Substitutions in a minibinder against a Methanothrix protein

The target is a polymerase nucleotidyl transferase domain-containing protein from Methanothrix.

Target sequence: MQFLAEPSWKKRVLGVLLYGSWARGDAGPDSDIDLCLVAPVAEDRAGLWREFVSHLRSEKYDLRIFEILPLYIKMAVIEEGSVLWSRDILELYEYFYPFRREWDDQKHRHTLSAGEVKELISAARRTRAGGGP

Starting binder sequence: PSLKERKEEMLNVMLSYVLTIGSPKTLEQLDTIESVFDRFMEIKRTGGSAAQLQALIDELQRVIDEIQ

All structures and outcomes here are computed, so statements about binding describe the predicted quality of the interface and rest on no experiment.

1. Binder Gln54, in helix 3, rests against target Arg24. What does Gln54Asp do? Prediction: The mutant ranks lower, and the starting design remains the current lead, on which the next mutant is built. No reliable bound arrangement emerges. Aspartate might seem a good partner for arginine, but target Asp26 and Glu80 lie nearby and may repel it.

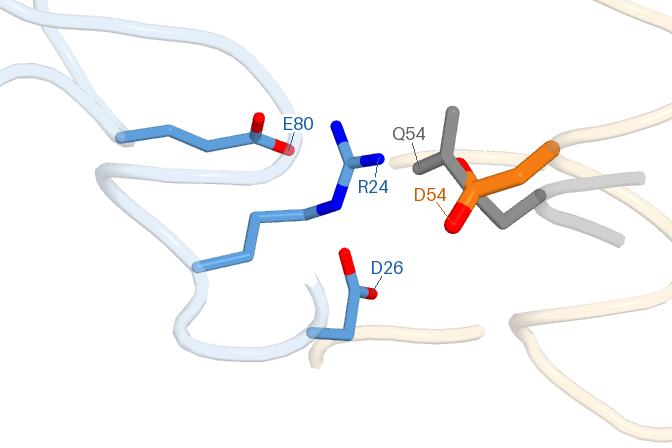
Gln54Asp near target Arg24, Asp26 and Glu80, with the old side chain gray, the new one orange and target residues blue. The close-ups each come from a single predicted structure, whose polar contacts are dashed; the description keeps to bonds found in a majority of the models.

2. Binder Leu27, in helix 2, touches target Arg125, Arg128 and Ala129. How does Leu27Glu fare? Prediction: It is predicted to improve binding and becomes the current lead. Glu27 forms a salt bridge with target Arg125, suggesting that this arginine-rich patch suits a negative charge better than a purely hydrophobic side chain.

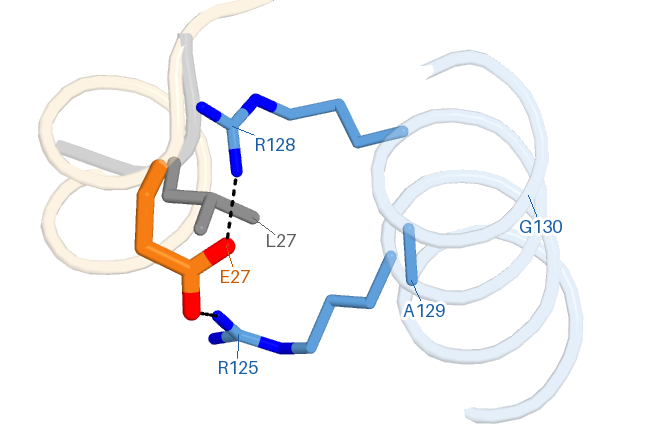
Leu27Glu beside target Arg125, Arg128 and Ala129.

3. Binder Arg45, in helix 2, has no lasting contact with the target. What follows from Arg45Ala? Prediction: Computed binding is essentially unchanged, and the substitution is not kept. Alanine also stays clear of the target, so the long, charged side chain probably adds little to the interface.

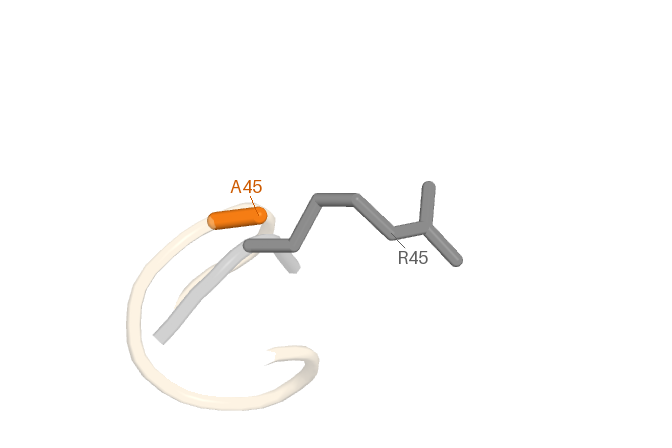
Arg45Ala, with no target residue close enough to show.

4. Binder Ser16, in helix 1, hydrogen-bonds to the backbone of target His110 and touches His110 and Leu112. In helix 2, Leu30 meets target Ala124 and Arg125, while Glu34 forms salt bridges with target Lys118 and Arg125 and touches Ile121. What happens with Ser16Tyr + Leu30Tyr + Glu34Trp? Prediction: Computed binding goes down, so the current lead stands. Tyr16 lies against target His110 and Leu112, Tyr30 against Ile121 and Ala124, and Trp34 against Val117, Lys118 and Ile121. Both salt bridges from position 34 disappear, as does the one from binder Asp38 to target Lys118. Lost charge pairing may outweigh the aromatic contacts, though no single substitution can be blamed.

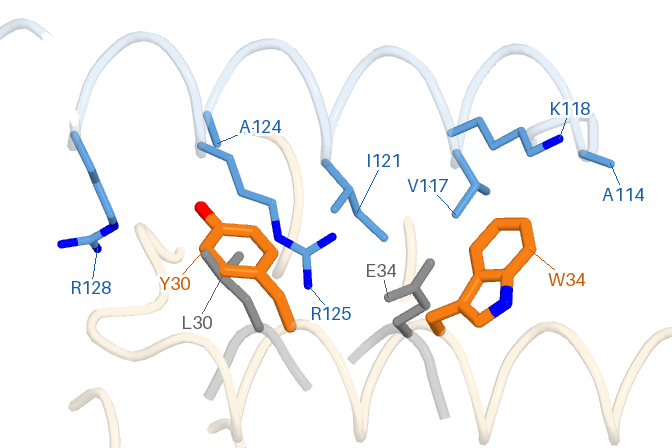
Leu30Tyr and Glu34Trp among target Val117, Lys118, Ile121, Ala124 and Arg125.

5. Binder Ser16 contacts target His110 and Leu112, whereas binder Ser23, in a loop, and Gln29, in helix 2, have no regular partner on the target. How does Ser16Tyr + Ser23Ile + Gln29Asn compare? Prediction: It is predicted to boost binding greatly, and all three substitutions enter the current lead. Tyr16 gives up the backbone hydrogen bond but still lies against His110 and Leu112, and binder Met10 loses touch with target Ala76. Ile23 and Asn29 do not engage the target. The ring's broader surface is thus a plausible cause, although this mutant alone cannot establish it.

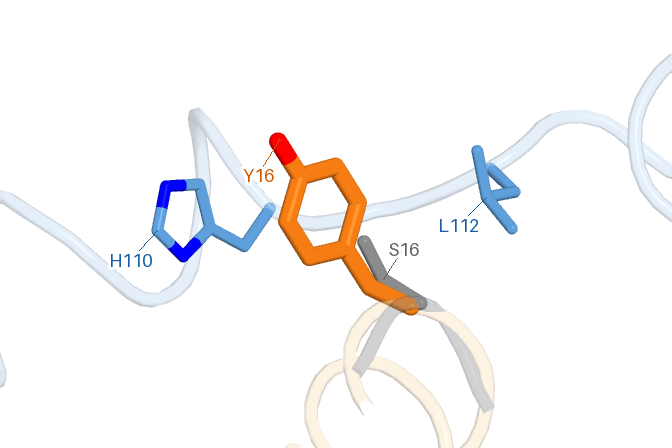
Ser16Tyr beside target His110 and Leu112.

6. Binder Met14, in helix 1, leans on target Tyr72, which binder Ile64, in helix 3, only grazes. Binder Phe37, in helix 2, covers target Ala114, Val117 and Lys118. What is the effect of Met14Ile + Phe37Glu + Ile64Leu? Prediction: The mutant ranks far lower and is dropped. Ile14 and Leu64 both meet Tyr72, but Glu37 retains only Val117. Binder Met10 trades target Tyr72 for Ala76, and binder Met41 reaches target Ala114. Replacing a ring with a charge on a largely nonpolar patch may be the main cost, but the other substitutions could contribute.

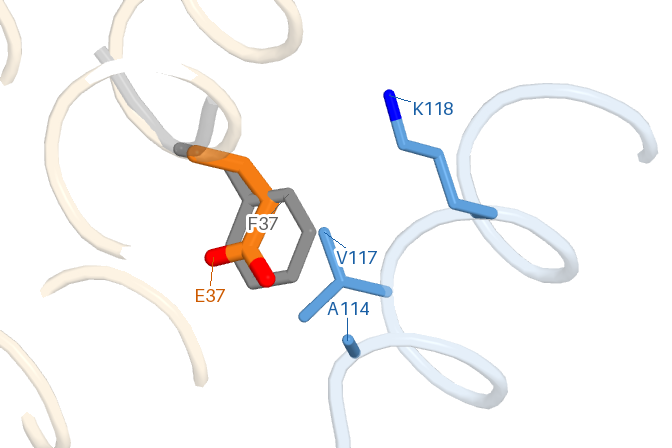
Phe37Glu facing target Ala114, Val117 and Lys118.

7. Binder Val13, in helix 1, sits against target Trp103 and Lys107. What comes of Val13Leu? Prediction: It is predicted to impair binding severely, so valine stays. Leu13 keeps Trp103 but exchanges Lys107 for target His110. Binder Met10 and Ile64 gain contact with target Ala76 and Tyr72, respectively. The site apparently fits a compact, beta-branched residue, and leucine's longer reach may disturb how the helix sits.

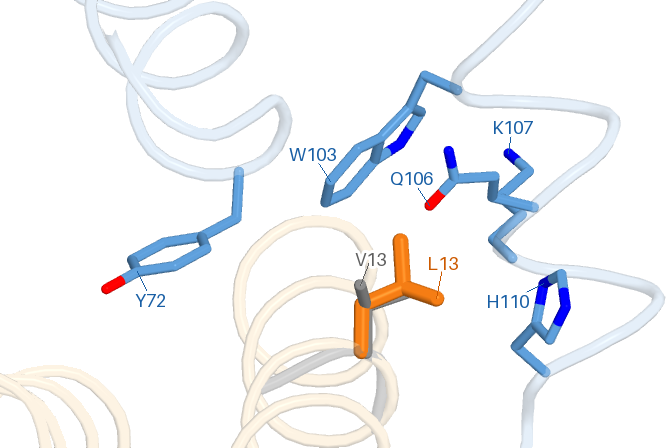
Val13Leu among target Tyr72, Trp103, Lys107 and His110.

8. Binder Tyr16 touches target His110 and Leu112, its neighbor Tyr17 touches target Tyr72, and binder Glu27 pairs with target Arg125. Where does Tyr16Ser + Tyr17Phe + Glu27Leu rank? Prediction: It ranks far lower, leaving the current lead in place. The binder cannot be placed on the target with confidence, so its new contacts are unknown. Undoing two previously adopted substitutions is a likely cause, though the hydroxyl removed at position 17 is not tested separately.

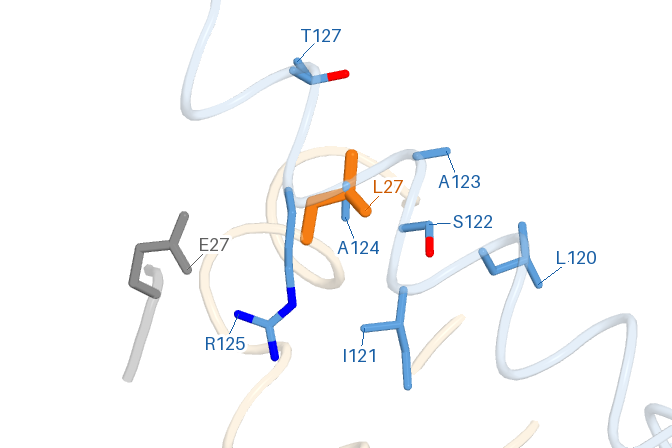
Glu27Leu, with the mutant overlaid on the earlier design's pose, near target Ile121, Ala124 and Arg125.

9. Binder Leu3, early in helix 1, makes no persistent target contact. What does Leu3Ile do? Prediction: The mutant ranks about level with the current lead and is not adopted. Ile3 is likewise off the interface, which probably explains the tolerance. Binder Met10 regains target Ala76 without evident benefit.

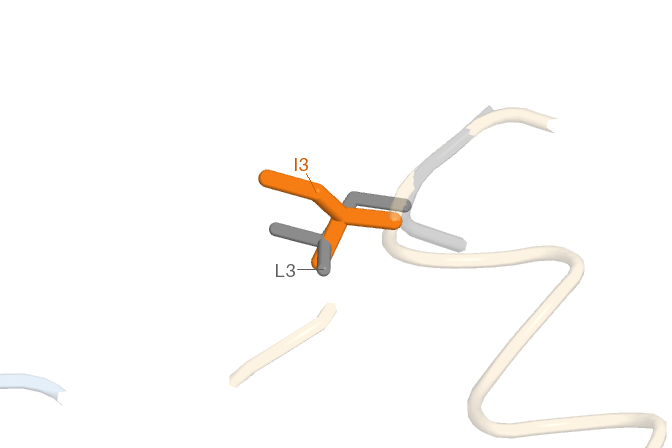
Leu3Ile, with no target residue near enough to draw.

10. Binder Tyr16 rests on target His110 and Leu112, while binder Ile23 has no regular target partner. How does Tyr16Ser + Ile23Pro fare? Prediction: Computed binding goes down sharply, and neither substitution is kept. Ser16 recovers the hydrogen bond to the His110 backbone but otherwise touches only Leu112, and Pro23 stays off the target. Binder Leu19 gains target Ile121, while binder Asp38 loses its salt bridge to target Lys118. The missing ring, a stiffened loop or both could be responsible.

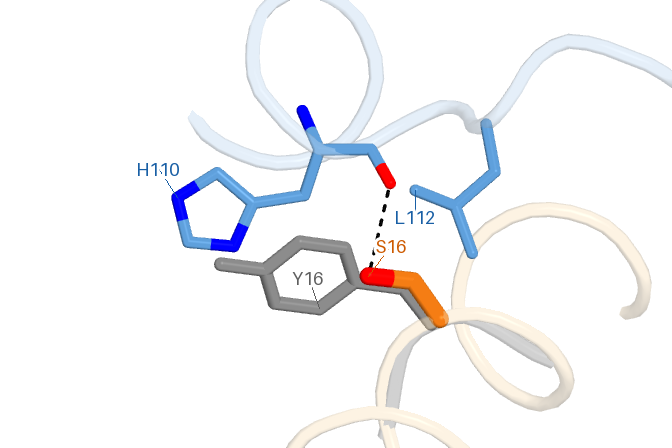
Tyr16Ser next to target His110 and Leu112.

11. With binder Tyr16 still against target His110 and Leu112, what does Tyr16Ser do alone? Prediction: It is predicted to diminish binding greatly, so tyrosine remains. Ser16 again bonds to the His110 backbone and touches Leu112, and binder Leu19 picks up target Ile121. This isolates position 16 and suggests that the ring's packing is worth more than serine's hydrogen bond.

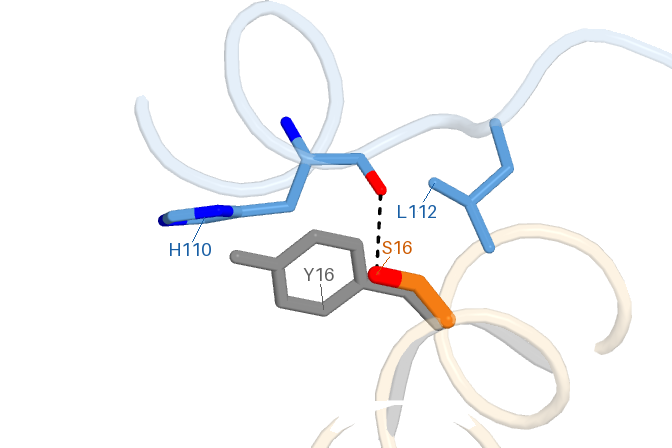
Tyr16Ser with target His110 and Leu112.

12. Neither binder Gly22, at the end of helix 1, nor Ile43, in helix 2, consistently touches the target. What happens with Gly22Val + Ile43Val? Prediction: Computed binding goes up, making this mutant the current lead. Neither valine engages the target, although binder Glu27 now nestles against target Arg125 in addition to their salt bridge. Direct contacts do not explain the gain, which might reflect a small shift in the binder's helices caused by either substitution.

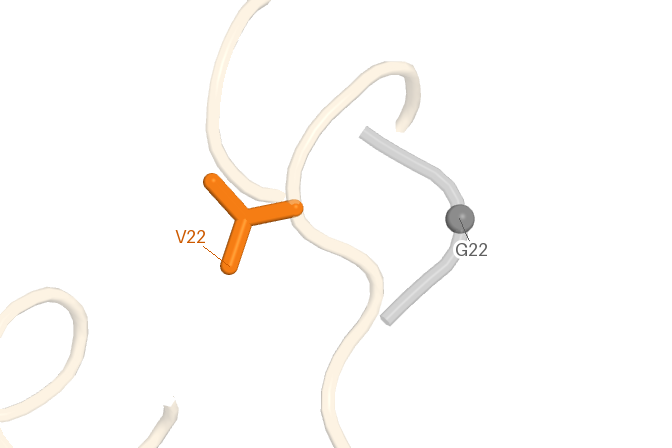
Gly22Val, with the old binder overlaid on the new pose and no target residue close enough to show.

13. Binder Tyr17 now lies against target Pro70 and Tyr72. What is the effect of Tyr17Asp? Prediction: Computed binding holds roughly steady, and the current lead is retained. Asp17 only brushes Tyr72, and binder Glu27 loses its added packing against target Arg125. The ring at position 17 seems dispensable, showing that a residue can touch the target yet contribute little.

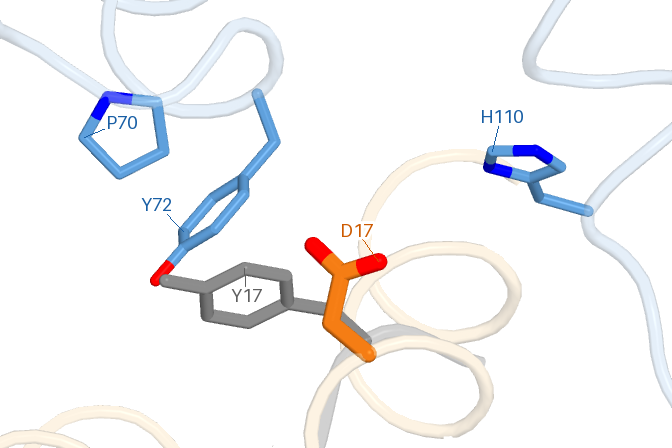
Tyr17Asp near target Pro70, Tyr72 and His110.

14. In the current lead, which carries Val22 and Val43, Tyr16 still meets target His110 and Leu112. How does Tyr16Ser fare in this setting? Prediction: It is predicted to impair binding and is set aside. Ser16 makes its hydrogen bond to the His110 backbone and touches Leu112. The penalty is smaller than before, but again points to the value of the ring.

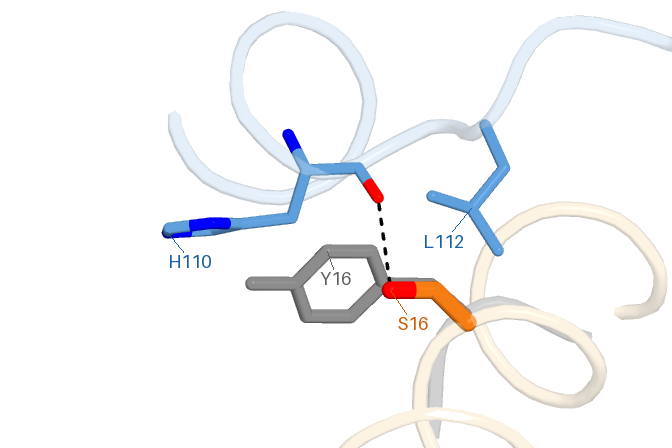
Tyr16Ser alongside target His110 and Leu112.

15. Binder Tyr16 contacts target His110 and Leu112, and binder Glu27 both lies against target Arg125 and pairs with its charge. What follows from Tyr16Ser + Glu27Leu? Prediction: The mutant ranks lower and is not carried forward. Ser16 bonds to the His110 backbone and touches Leu112. Leu27 meets target Arg128 instead of Arg125, and the backbone of binder Pro24 gains a hydrogen bond to Arg128. These contacts apparently cannot replace the ring and the salt bridge, though Tyr16Ser alone could account for the decline.

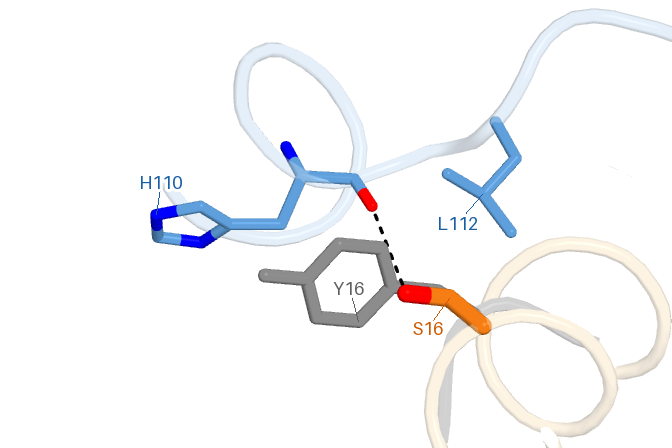
Tyr16Ser close to target His110 and Leu112.

16. Binder Asp31, in helix 2, forms a salt bridge with target Arg125, and binder Phe37 covers target Ala114, Val117 and Lys118. Binder Gln61, in helix 3, touches and hydrogen-bonds to target Tyr72. How does Asp31Met + Phe37Tyr + Gln61Val compare? Prediction: It is predicted to diminish binding, so the current lead stays. Met31 scarcely reaches Arg125, Tyr37 keeps only Ala114 and Val117, and Val61 has no lasting target contact. Binder Tyr17 also loses target Pro70. Removing two polar interactions is a reasonable explanation, but the three effects cannot be separated.

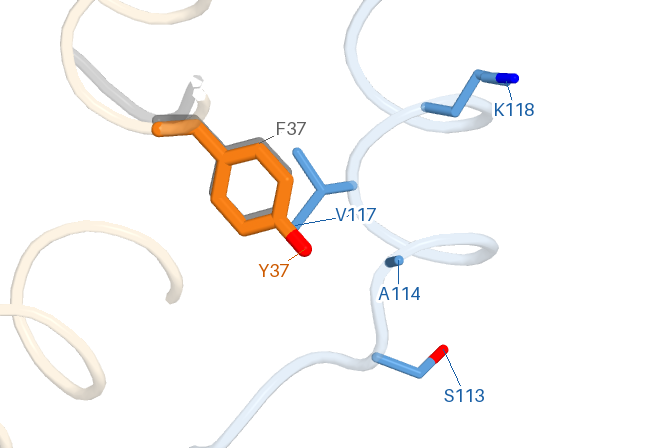
Phe37Tyr facing target Ala114, Val117 and Lys118.

The best design overall is mutant 12, which carries Ser16Tyr + Gly22Val + Ser23Ile + Leu27Glu + Gln29Asn + Ile43Val. It ranks far higher than the start, and its interface is predicted with confidence.

Final binder sequence: PSLKERKEEMLNVMLYYVLTIVIPKTEENLDTIESVFDRFMEVKRTGGSAAQLQALIDELQRVIDEIQ

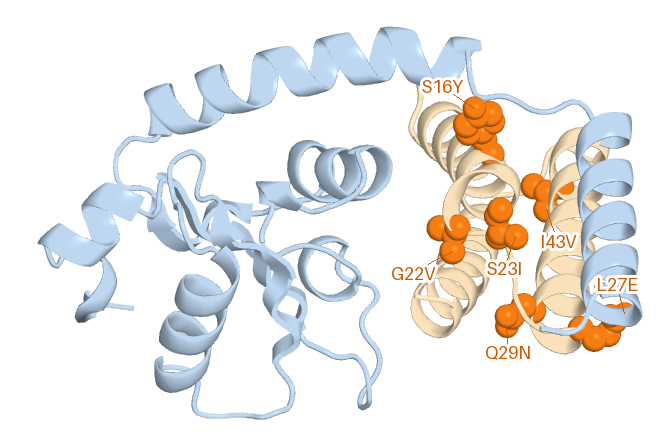
The final complex, with the target pale blue, the binder pale orange and side chains that differ from the start as orange spheres.

On binder helix 1, the predictions favor tyrosine at position 16, against target His110 and Leu112, and a compact valine at 13, against target Trp103 and Lys107. On helix 2, they favor glutamate at 27, paired with target Arg125, and on helix 3, a neutral glutamine at 54, beside target Arg24. Single substitutions support each of these preferences.

Less certainly, because the evidence comes from combined substitutions, they favor keeping binder Asp31, Glu34 and Asp38 as an acidic face toward target Lys118 and Arg125. The same holds for phenylalanine at 37 over target Ala114 and Val117, and for a hydrogen-bonding glutamine at 61 beside target Tyr72. Binder positions 3, 17 and 45 tolerate the substitutions tried, while the valines at 22 and 43 help as a pair without lasting target contact.

The changes to avoid, according to the predictions, are shrinking position 16 to serine, lengthening 13 to leucine, placing aspartate at 54 and, probably, charging position 37 or trading the salt bridges of helix 2 for hydrophobic bulk.